A binder for this PPOX class F420-dependent enzyme from Gammaproteobacteria faces a largely helical site where small nonpolar patches lie among charged and polar side chains. It must cover those patches without burying polar groups that it cannot pair. All structures and binding changes described here are computed, and none has been checked by experiment.

The target sequence is MAVLSEEILYQLLDIMPVARLGLLDGVGLPEAMPIVFARVSDGLFSPIDGKPKSSAKLARIKLIENQPKGTLLLDHYHDNWEQLWWVKMDIEATVISMEHNLWDQAVSGLRAKYPQYHSVSLFKDNPTMIGVRWTRVRWWASNELKGIKRWIETRVV

The starting design, an 85-residue minibinder, is MESIKEIEIKVLKASIKYIIEKEKGNNEEAQKYLDEIKEYAEKLKAQGAKKAYAMAKFFIKAASQGNAGLMLNVQKFRLKKAEAE

Computed backbone of the complex, before any changes:
Amino acid sequence: MAVLSEEILYQLLDIMPVARLGLLDGVGLPEAMPIVFARVSDGLFSPIDGKPKSSAKLARIKLIENQPKGTLLLDHYHDNWEQLWWVKMDIEATVISMEHNLWDQAVSGLRAKYPQYHSVSLFKDNPTMIGVRWTRVRWWASNELKGIKRWIETRVV
Amino acid sequence: MESIKEIEIKVLKASIKYIIEKEKGNNEEAQKYLDEIKEYAEKLKAQGAKKAYAMAKFFIKAASQGNAGLMLNVQKFRLKKAEAE
């Protein structure tokens, strides 16, 4: 299997609107959750936002503190199956706060990627993010790298 | 008179050029593109294009903070989408 280039991976990460984060809970069962995120250099940053259900924020922090290793999935489905692809990353998640040296860049990147944050608050209380680093990238595409490159250029949905 | 869409495309093109020149260390050339974006932002404001104006202002702020480089791939994607519509 050919290696997905860093340039293509970064392009994907910079424009993919939602990824699926997989972590293990305290009894070893998988949890999958959609995340928004922005890339700063070789790291990803996802807000643990201040939605009305504050118990969900604490639960997500607990998942990460229990087992920081997990999976991040990016994928594309289309009825024309020649356009199918997925990218799967082995990741390590951390809970980060405003003291993190990339915090301001991460906030800027999120606001750049999601203009909705110009009017929707990133955080309600105790600003917190998930920091994500990856160690291994696996991928598949029905039309090889062309399928992923086409999606990047046109965002074929 | 330019349409809002035409001005938005010009902002996107200038923003990409700003980032590229800034990464090369060509600060004077980069500043010319930033000045263009400021002029386009005033045109968008004058036409009541609140969303497009806010986006241009956001880029100007990101540039002043040294964070414009984070937007390279997003601005390229937005340009391709705008030109295809």

Below, residues numbered 51 to 81 belong to the binder, and all others to the target.

## Candidate 1

Valine 74, in the binder's fourth helix, changes to isoleucine. The starting design has no reliable placement, so the valine's partners are unknown. The predicted hold on the target tightens, and this becomes the best design so far. Ile74 grazes Asp14 and Ala112, its extra carbon perhaps helping it reach them.

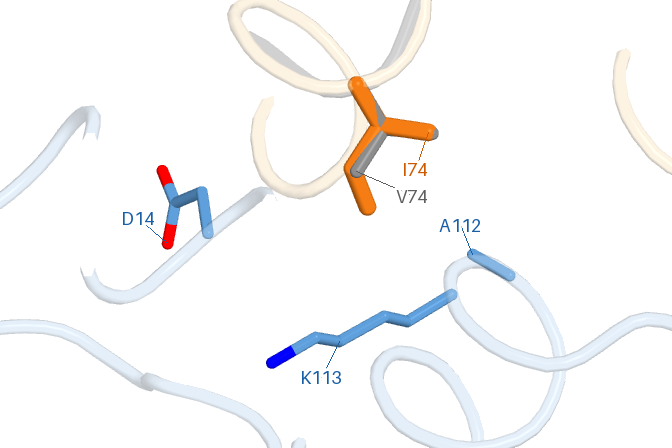
Valine 74 to isoleucine near Asp14, Ala112 and Lys113, with the old side chain gray, the new one orange and target residues blue. The close-ups each come from a single predicted structure, whose polar contacts are dashed; the text goes by what most predictions agree on, which may be fewer bonds.

## Candidate 2

Lysine 51, in the third helix, changes to leucine, and leucine 70, in the fourth, to serine. Lys51 has no steady partner, while Leu70 rests on Val40 and Gln105. The computed verdict is a loss. No dependable pose emerges, possibly because serine is too small and polar to cover Val40.

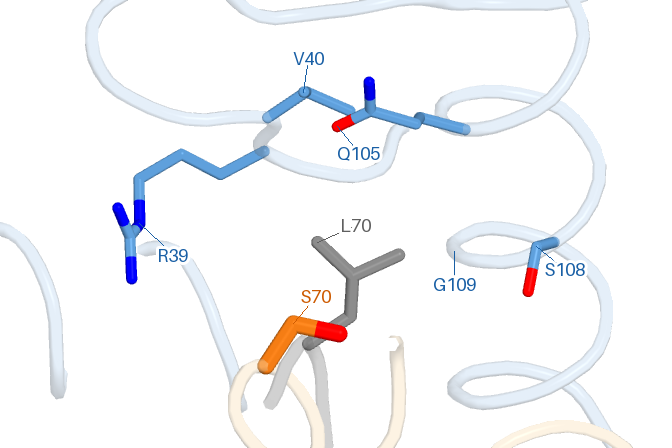
Leucine 70 to serine near Val40 and Gln105.

## Candidate 3

Asparagine 73 changes to tryptophan and lysine 80 to serine, both in the fourth helix. Asn73 meets Gln11 and hydrogen-bonds to Asp14, and Lys80 lies against Glu153. This binder is predicted to bind far more weakly than the best design so far. Its placement is uncertain, and either lost polar pairing could be responsible.

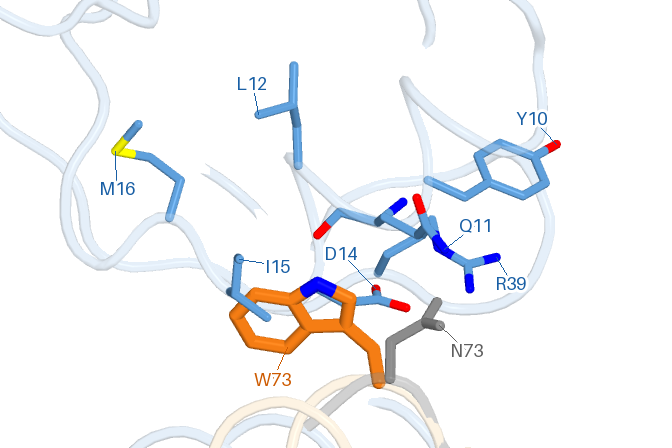
Asparagine 73 to tryptophan, overlaid on the earlier pose, near Gln11 and Asp14.

## Candidate 4

In the fourth helix, asparagine 67, which touches Ser108, changes to tryptophan, and methionine 71, which touches Ala112, to tyrosine. The pair appears to boost predicted binding greatly, and both are carried forward. Trp67 lies across Asp104 and Gln105, and Tyr71 keeps Ala112. Lys51 gains Pro115 and His118, and Ala54 gains His118, although Phe58 leaves Ala112 and Lys80 leaves Glu153. The broad rings plausibly cover more of the target helix, but their contributions cannot be separated.

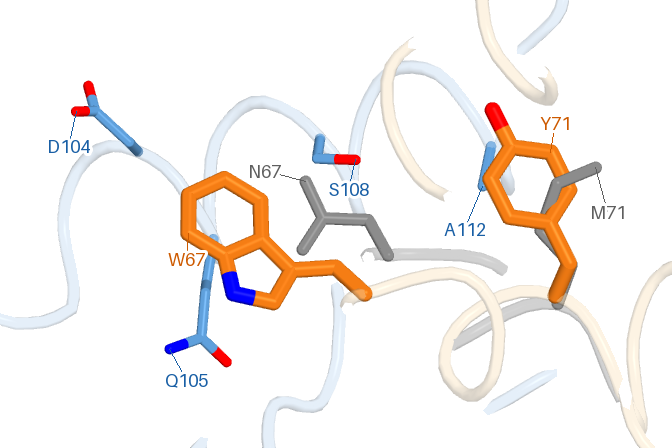
Asparagine 67 to tryptophan and methionine 71 to tyrosine near Asp104, Gln105, Ser108 and Ala112.

## Candidate 5

Leucine 70, now against Val40 and Ser108, changes to lysine, and lysine 81, brushing Val156 late in the fourth helix, to glutamate. Predicted binding falls sharply. The model finds no trustworthy pose; a charge beside nonpolar Val40 may be costly, as may the charge reversal at 81.

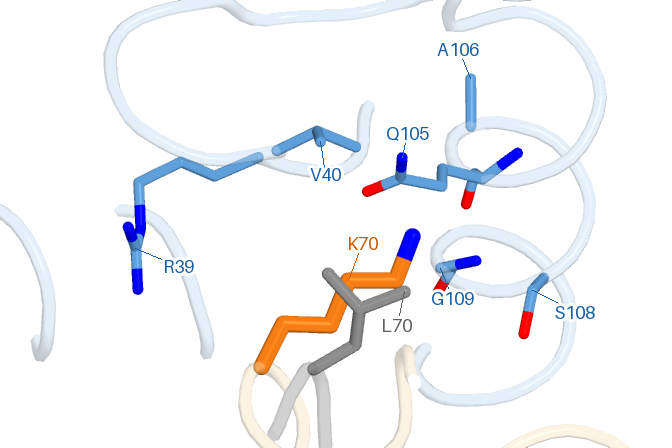
Leucine 70 to lysine, overlaid on the earlier pose, near Arg39, Val40 and Ser108.

## Candidate 6

Tryptophan 67 reverts to asparagine and isoleucine 74 to valine. Trp67 covers Asp104 and Gln105, while Ile74 meets Asp14, Ala112 and Lys113. The variant ranks below the best design so far in predicted binding. Asn67 reaches only Ser108, Val74 only Ala112, and Leu70 trades Val40 for Gly109. The smaller side chains probably fill the interface less well.

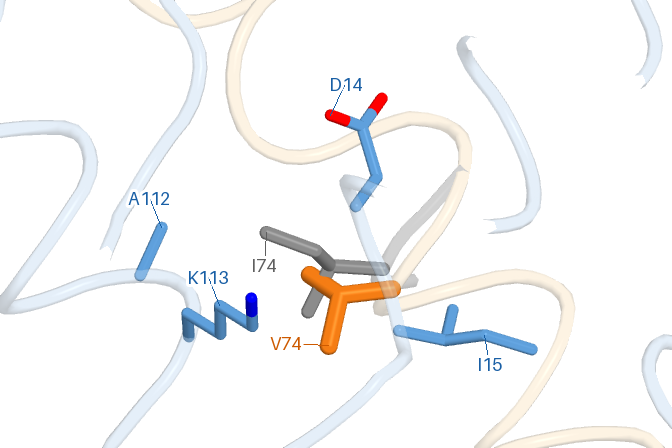
Isoleucine 74 to valine near Asp14, Ala112 and Lys113.

## Candidate 7

Tryptophan 67 and leucine 70 both change to asparagine, from side chains that together cover Val40, Asp104, Gln105 and Ser108. The modelled hold loosens. Each asparagine merely skims Gln105, and the binder shifts, with Phe58 moving from Arg111 and His118 to Ser108 and Ala112. Nonpolar bulk here may help fix the orientation.

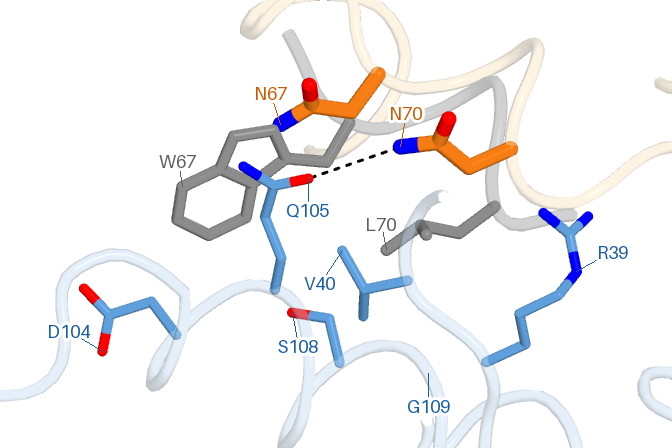
Leucine 70 and tryptophan 67 to asparagine near Val40, Asp104, Gln105 and Ser108.

## Candidate 8

Tyrosine 71, on Ala112, changes to arginine, and asparagine 73, bonded to Asp14, to aspartate. The prediction is a heavy loss. No pose is well supported. Aspartate lacks the amide's hydrogen-bond donor and would likely repel Asp14, while arginine brings charge to a nonpolar contact.

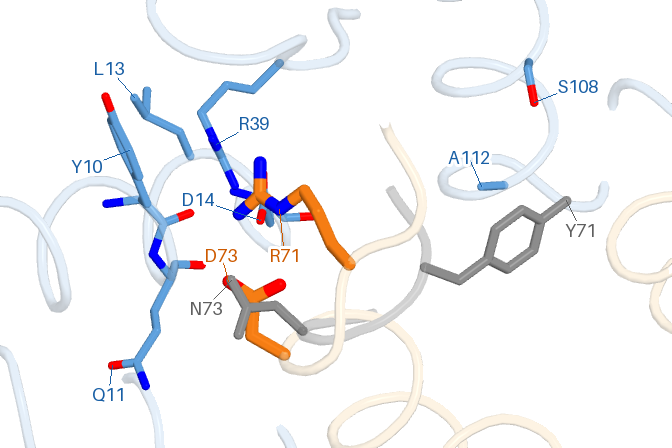
Tyrosine 71 to arginine and asparagine 73 to aspartate, overlaid on the earlier pose, near Asp14 and Ala112.

## Candidate 9

In the fourth helix, phenylalanine 77 changes to glutamine and lysine 80 to proline. Phe77 sits against Ile15, Arg155 and Val156, and Lys80 against Val156. This binder is expected to bind much more weakly. Its position is unresolved, perhaps because glutamine replaces a hydrophobic ring or because proline disrupts the helix.

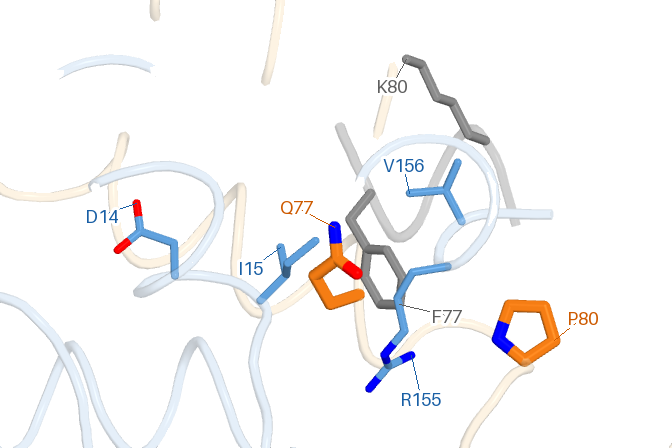
Phenylalanine 77 to glutamine and lysine 80 to proline, overlaid on the earlier pose, near Ile15, Arg155 and Val156.

## Candidate 10

Lysine 81, only lightly touching Val156, changes to aspartate. This appears to compromise predicted binding severely. The pose becomes unreliable, which so slight a contact does not explain. Positive charge may stabilize the helix's C-terminal end, and aspartate is also a poor helix former.

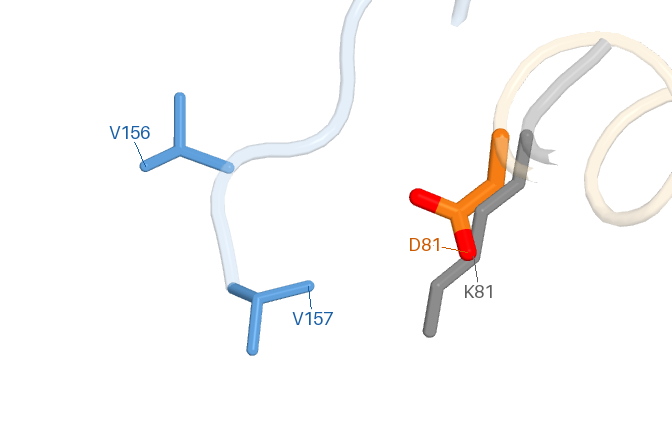
Lysine 81 to aspartate near Val156 and Val157.

## Candidate 11

Phenylalanine 58, in the third helix against Arg111 and His118, changes to tryptophan, and asparagine 73, paired with Asp14, to serine. Computed binding drops steeply. The binder cannot be placed with confidence. Serine may be too short to reach Asp14, or tryptophan too large for its space.

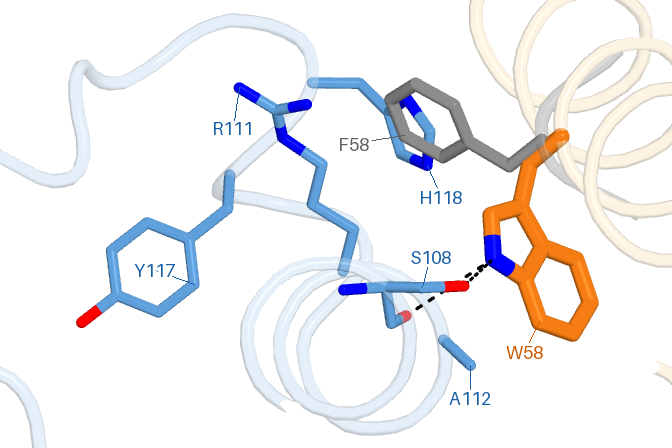
Phenylalanine 58 to tryptophan near Arg111, Tyr117 and His118.

## Candidate 12

Lysine 51 changes to phenylalanine and arginine 78, in the fourth helix, to methionine. Lys51 lies along Pro115 and His118, and Arg78 hydrogen-bonds to the Ala112 backbone. The variant ranks far lower in predicted binding. No clear pose results. Methionine cannot donate that bond, though the rigid ring at 51 may also fit poorly.

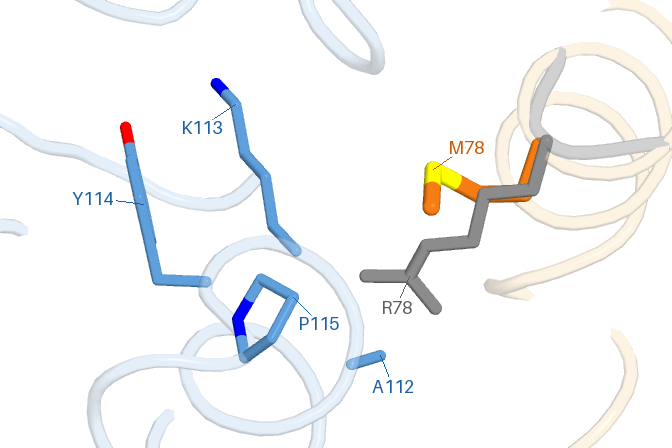
Arginine 78 to methionine, overlaid on the earlier pose, near Ala112 and Lys113.

## Candidate 13

Methionine 55, in the third helix against Pro115, changes to glutamine, and lysine 81, grazing Val156, to phenylalanine. The predicted hold slackens. Gln55 retains Pro115 and Phe81 meets Arg155 and Val157, so lost contacts offer little explanation. An amide may suit the proline ring less well, or the lysine's charge may be missed.

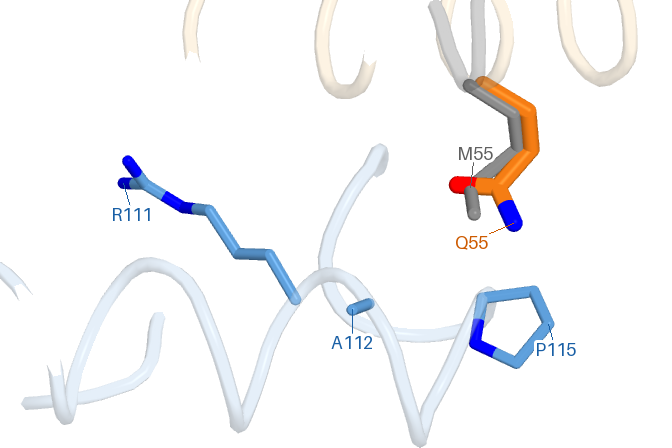
Methionine 55 to glutamine near Arg111, Ala112 and Pro115.

## Candidate 14

Phenylalanine 58, on Arg111 and His118, changes to tyrosine, and isoleucine 74, among Asp14, Ala112 and Lys113, to asparagine. The computed verdict is a large loss. The placement is doubtful. Tyrosine preserves the ring, so suspicion falls on the polar amide at 74.

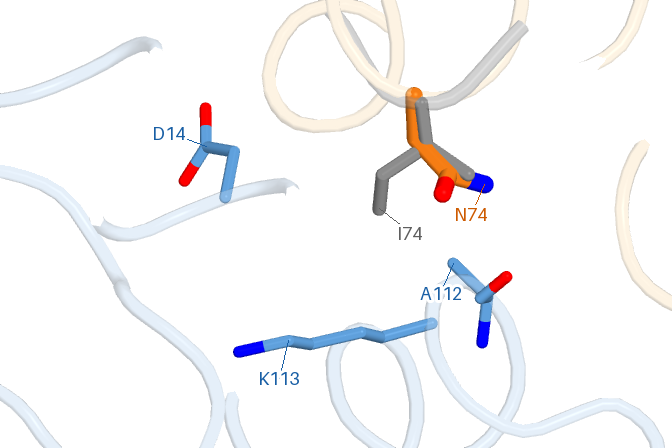
Isoleucine 74 to asparagine, overlaid on the earlier pose, near Asp14, Ala112 and Lys113.

## Candidate 15

Isoleucine 74, with those same partners, changes to glutamine, and lysine 81, at Val156, to valine. This binder is predicted to bind far less strongly. Again no pose is credible, consistent with 74 preferring a hydrocarbon, although losing Lys81 could suffice.

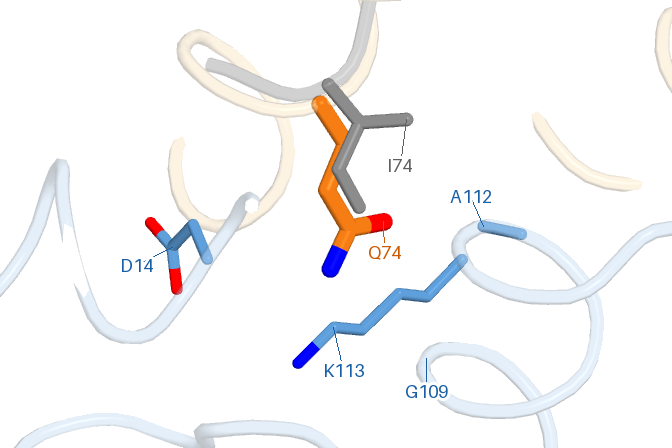
Isoleucine 74 to glutamine near Asp14, Ala112 and Lys113.

## Candidate 16

Lysine 51, along Pro115 and His118, changes to methionine, and phenylalanine 58, against Arg111 and His118, to tyrosine. Together they appear to raise predicted binding substantially, and both are carried forward. Each keeps its partners, while Trp67 adds Ser108, Leu70 adds Gly109, and Ile74 moves from Asp14, Ala112 and Lys113 to Ile15. Methionine may offer lysine's flexible reach without a charge to bury, and tyrosine a ring with a polar edge. Neither can be credited alone, but this result further implicates Asn74 in candidate 14.

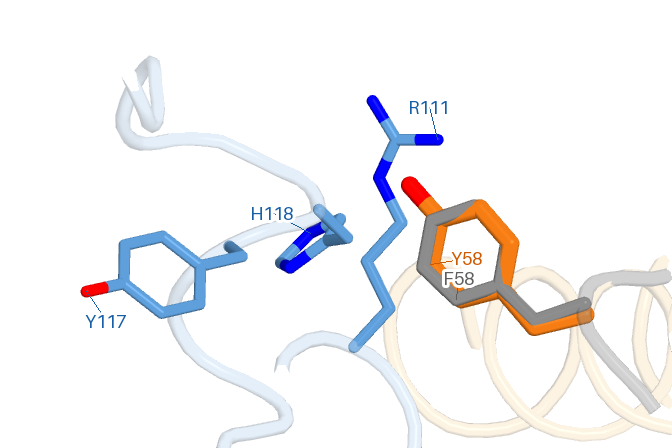
Phenylalanine 58 to tyrosine near Arg111, Tyr117 and His118.

## Candidate 17

Tryptophan 67, over Asp104, Gln105 and Ser108, changes to histidine, and leucine 70, against Val40, Ser108 and Gly109, to threonine. Predicted binding goes down markedly. His67 keeps all its partners and hydrogen-bonds to Ser108, as does Gln65, and Tyr58 bonds to the Tyr117 backbone. Thr70, however, touches Gln105 and Gly109 and abandons Val40. The new bonds apparently cannot repay the lost nonpolar surface.

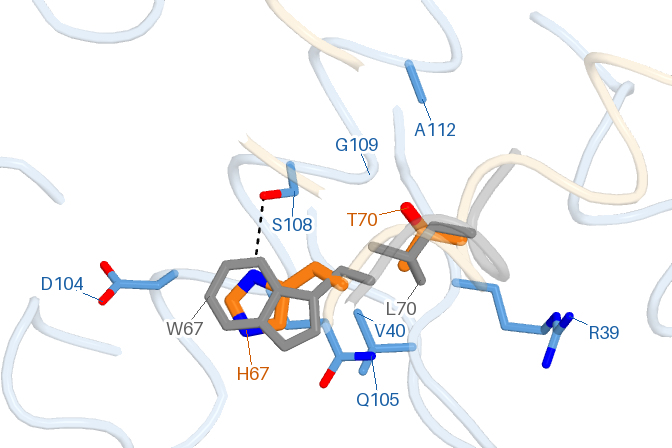
Leucine 70 to threonine and tryptophan 67 to histidine near Val40, Asp104, Gln105 and Ser108.

## Candidate 18

Tyrosine 58, on Arg111 and His118, changes to glutamine, and arginine 78, bonded to the backbone of Ala112 and Lys113, to lysine. The variant ranks below the best design so far in predicted binding. Gln58 keeps Arg111 and bonds to the Ser108 backbone but loses His118, and Lys78 bonds only to Ala112. Met51 also leaves Pro115. The ring and arginine's wider array of donors probably suit this region better.

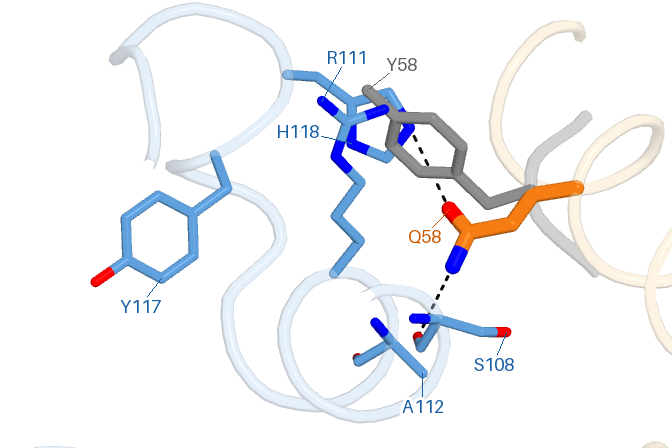
Tyrosine 58 to glutamine near Ser108, Arg111 and His118.

## What the target favors

The best design overall is candidate 16, carrying Met51, Tyr58, Trp67, Tyr71 and Ile74. It has a confidently modelled interface and is predicted to bind far better than the start.

Its sequence is MESIKEIEIKVLKASIKYIIEKEKGNNEEAQKYLDEIKEYAEKLKAQGAKMAYAMAKYFIKAASQGWAGLYLNIQKFRLKKAEAE

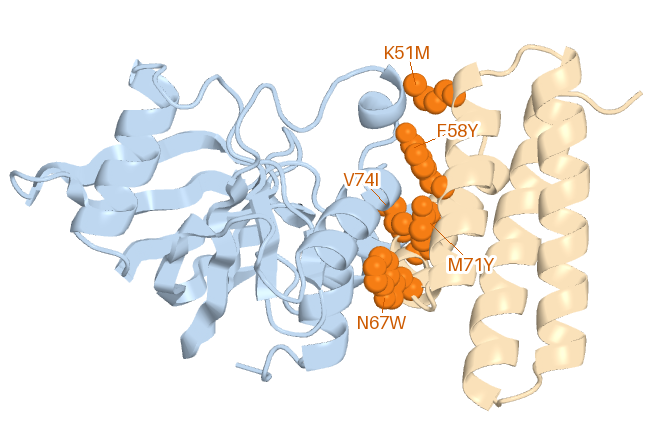
The final complex, with the target pale blue, the binder pale orange and side chains that differ from the start as orange spheres.

The predictions favor nonpolar and aromatic cover from two binder helices, although most changes come in pairs and individual preferences remain inferences. On the third helix, flexible methionines at 51 and 55 cover Pro115, Ala54 meets His118, and tyrosine at 58 spans Arg111 and His118. On the fourth, the favored residues are tryptophan at 67 over Asp104, Gln105 and Ser108, leucine at 70 against Val40, tyrosine at 71 on Ala112, and isoleucine at 74 and phenylalanine at 77 on Ile15.

Specific polar groups complete the predicted interface: Asn73 bonds to Asp14, Arg78 bonds to the backbone of Ala112 and Lys113, and Lys80 lies beside Glu153. The predictions argue against smaller or charged replacements at 67, 70 and 71, polar ones at 74 and 77, replacing Asn73 or Arg78, and placing an acid at 81, where lysine fares best.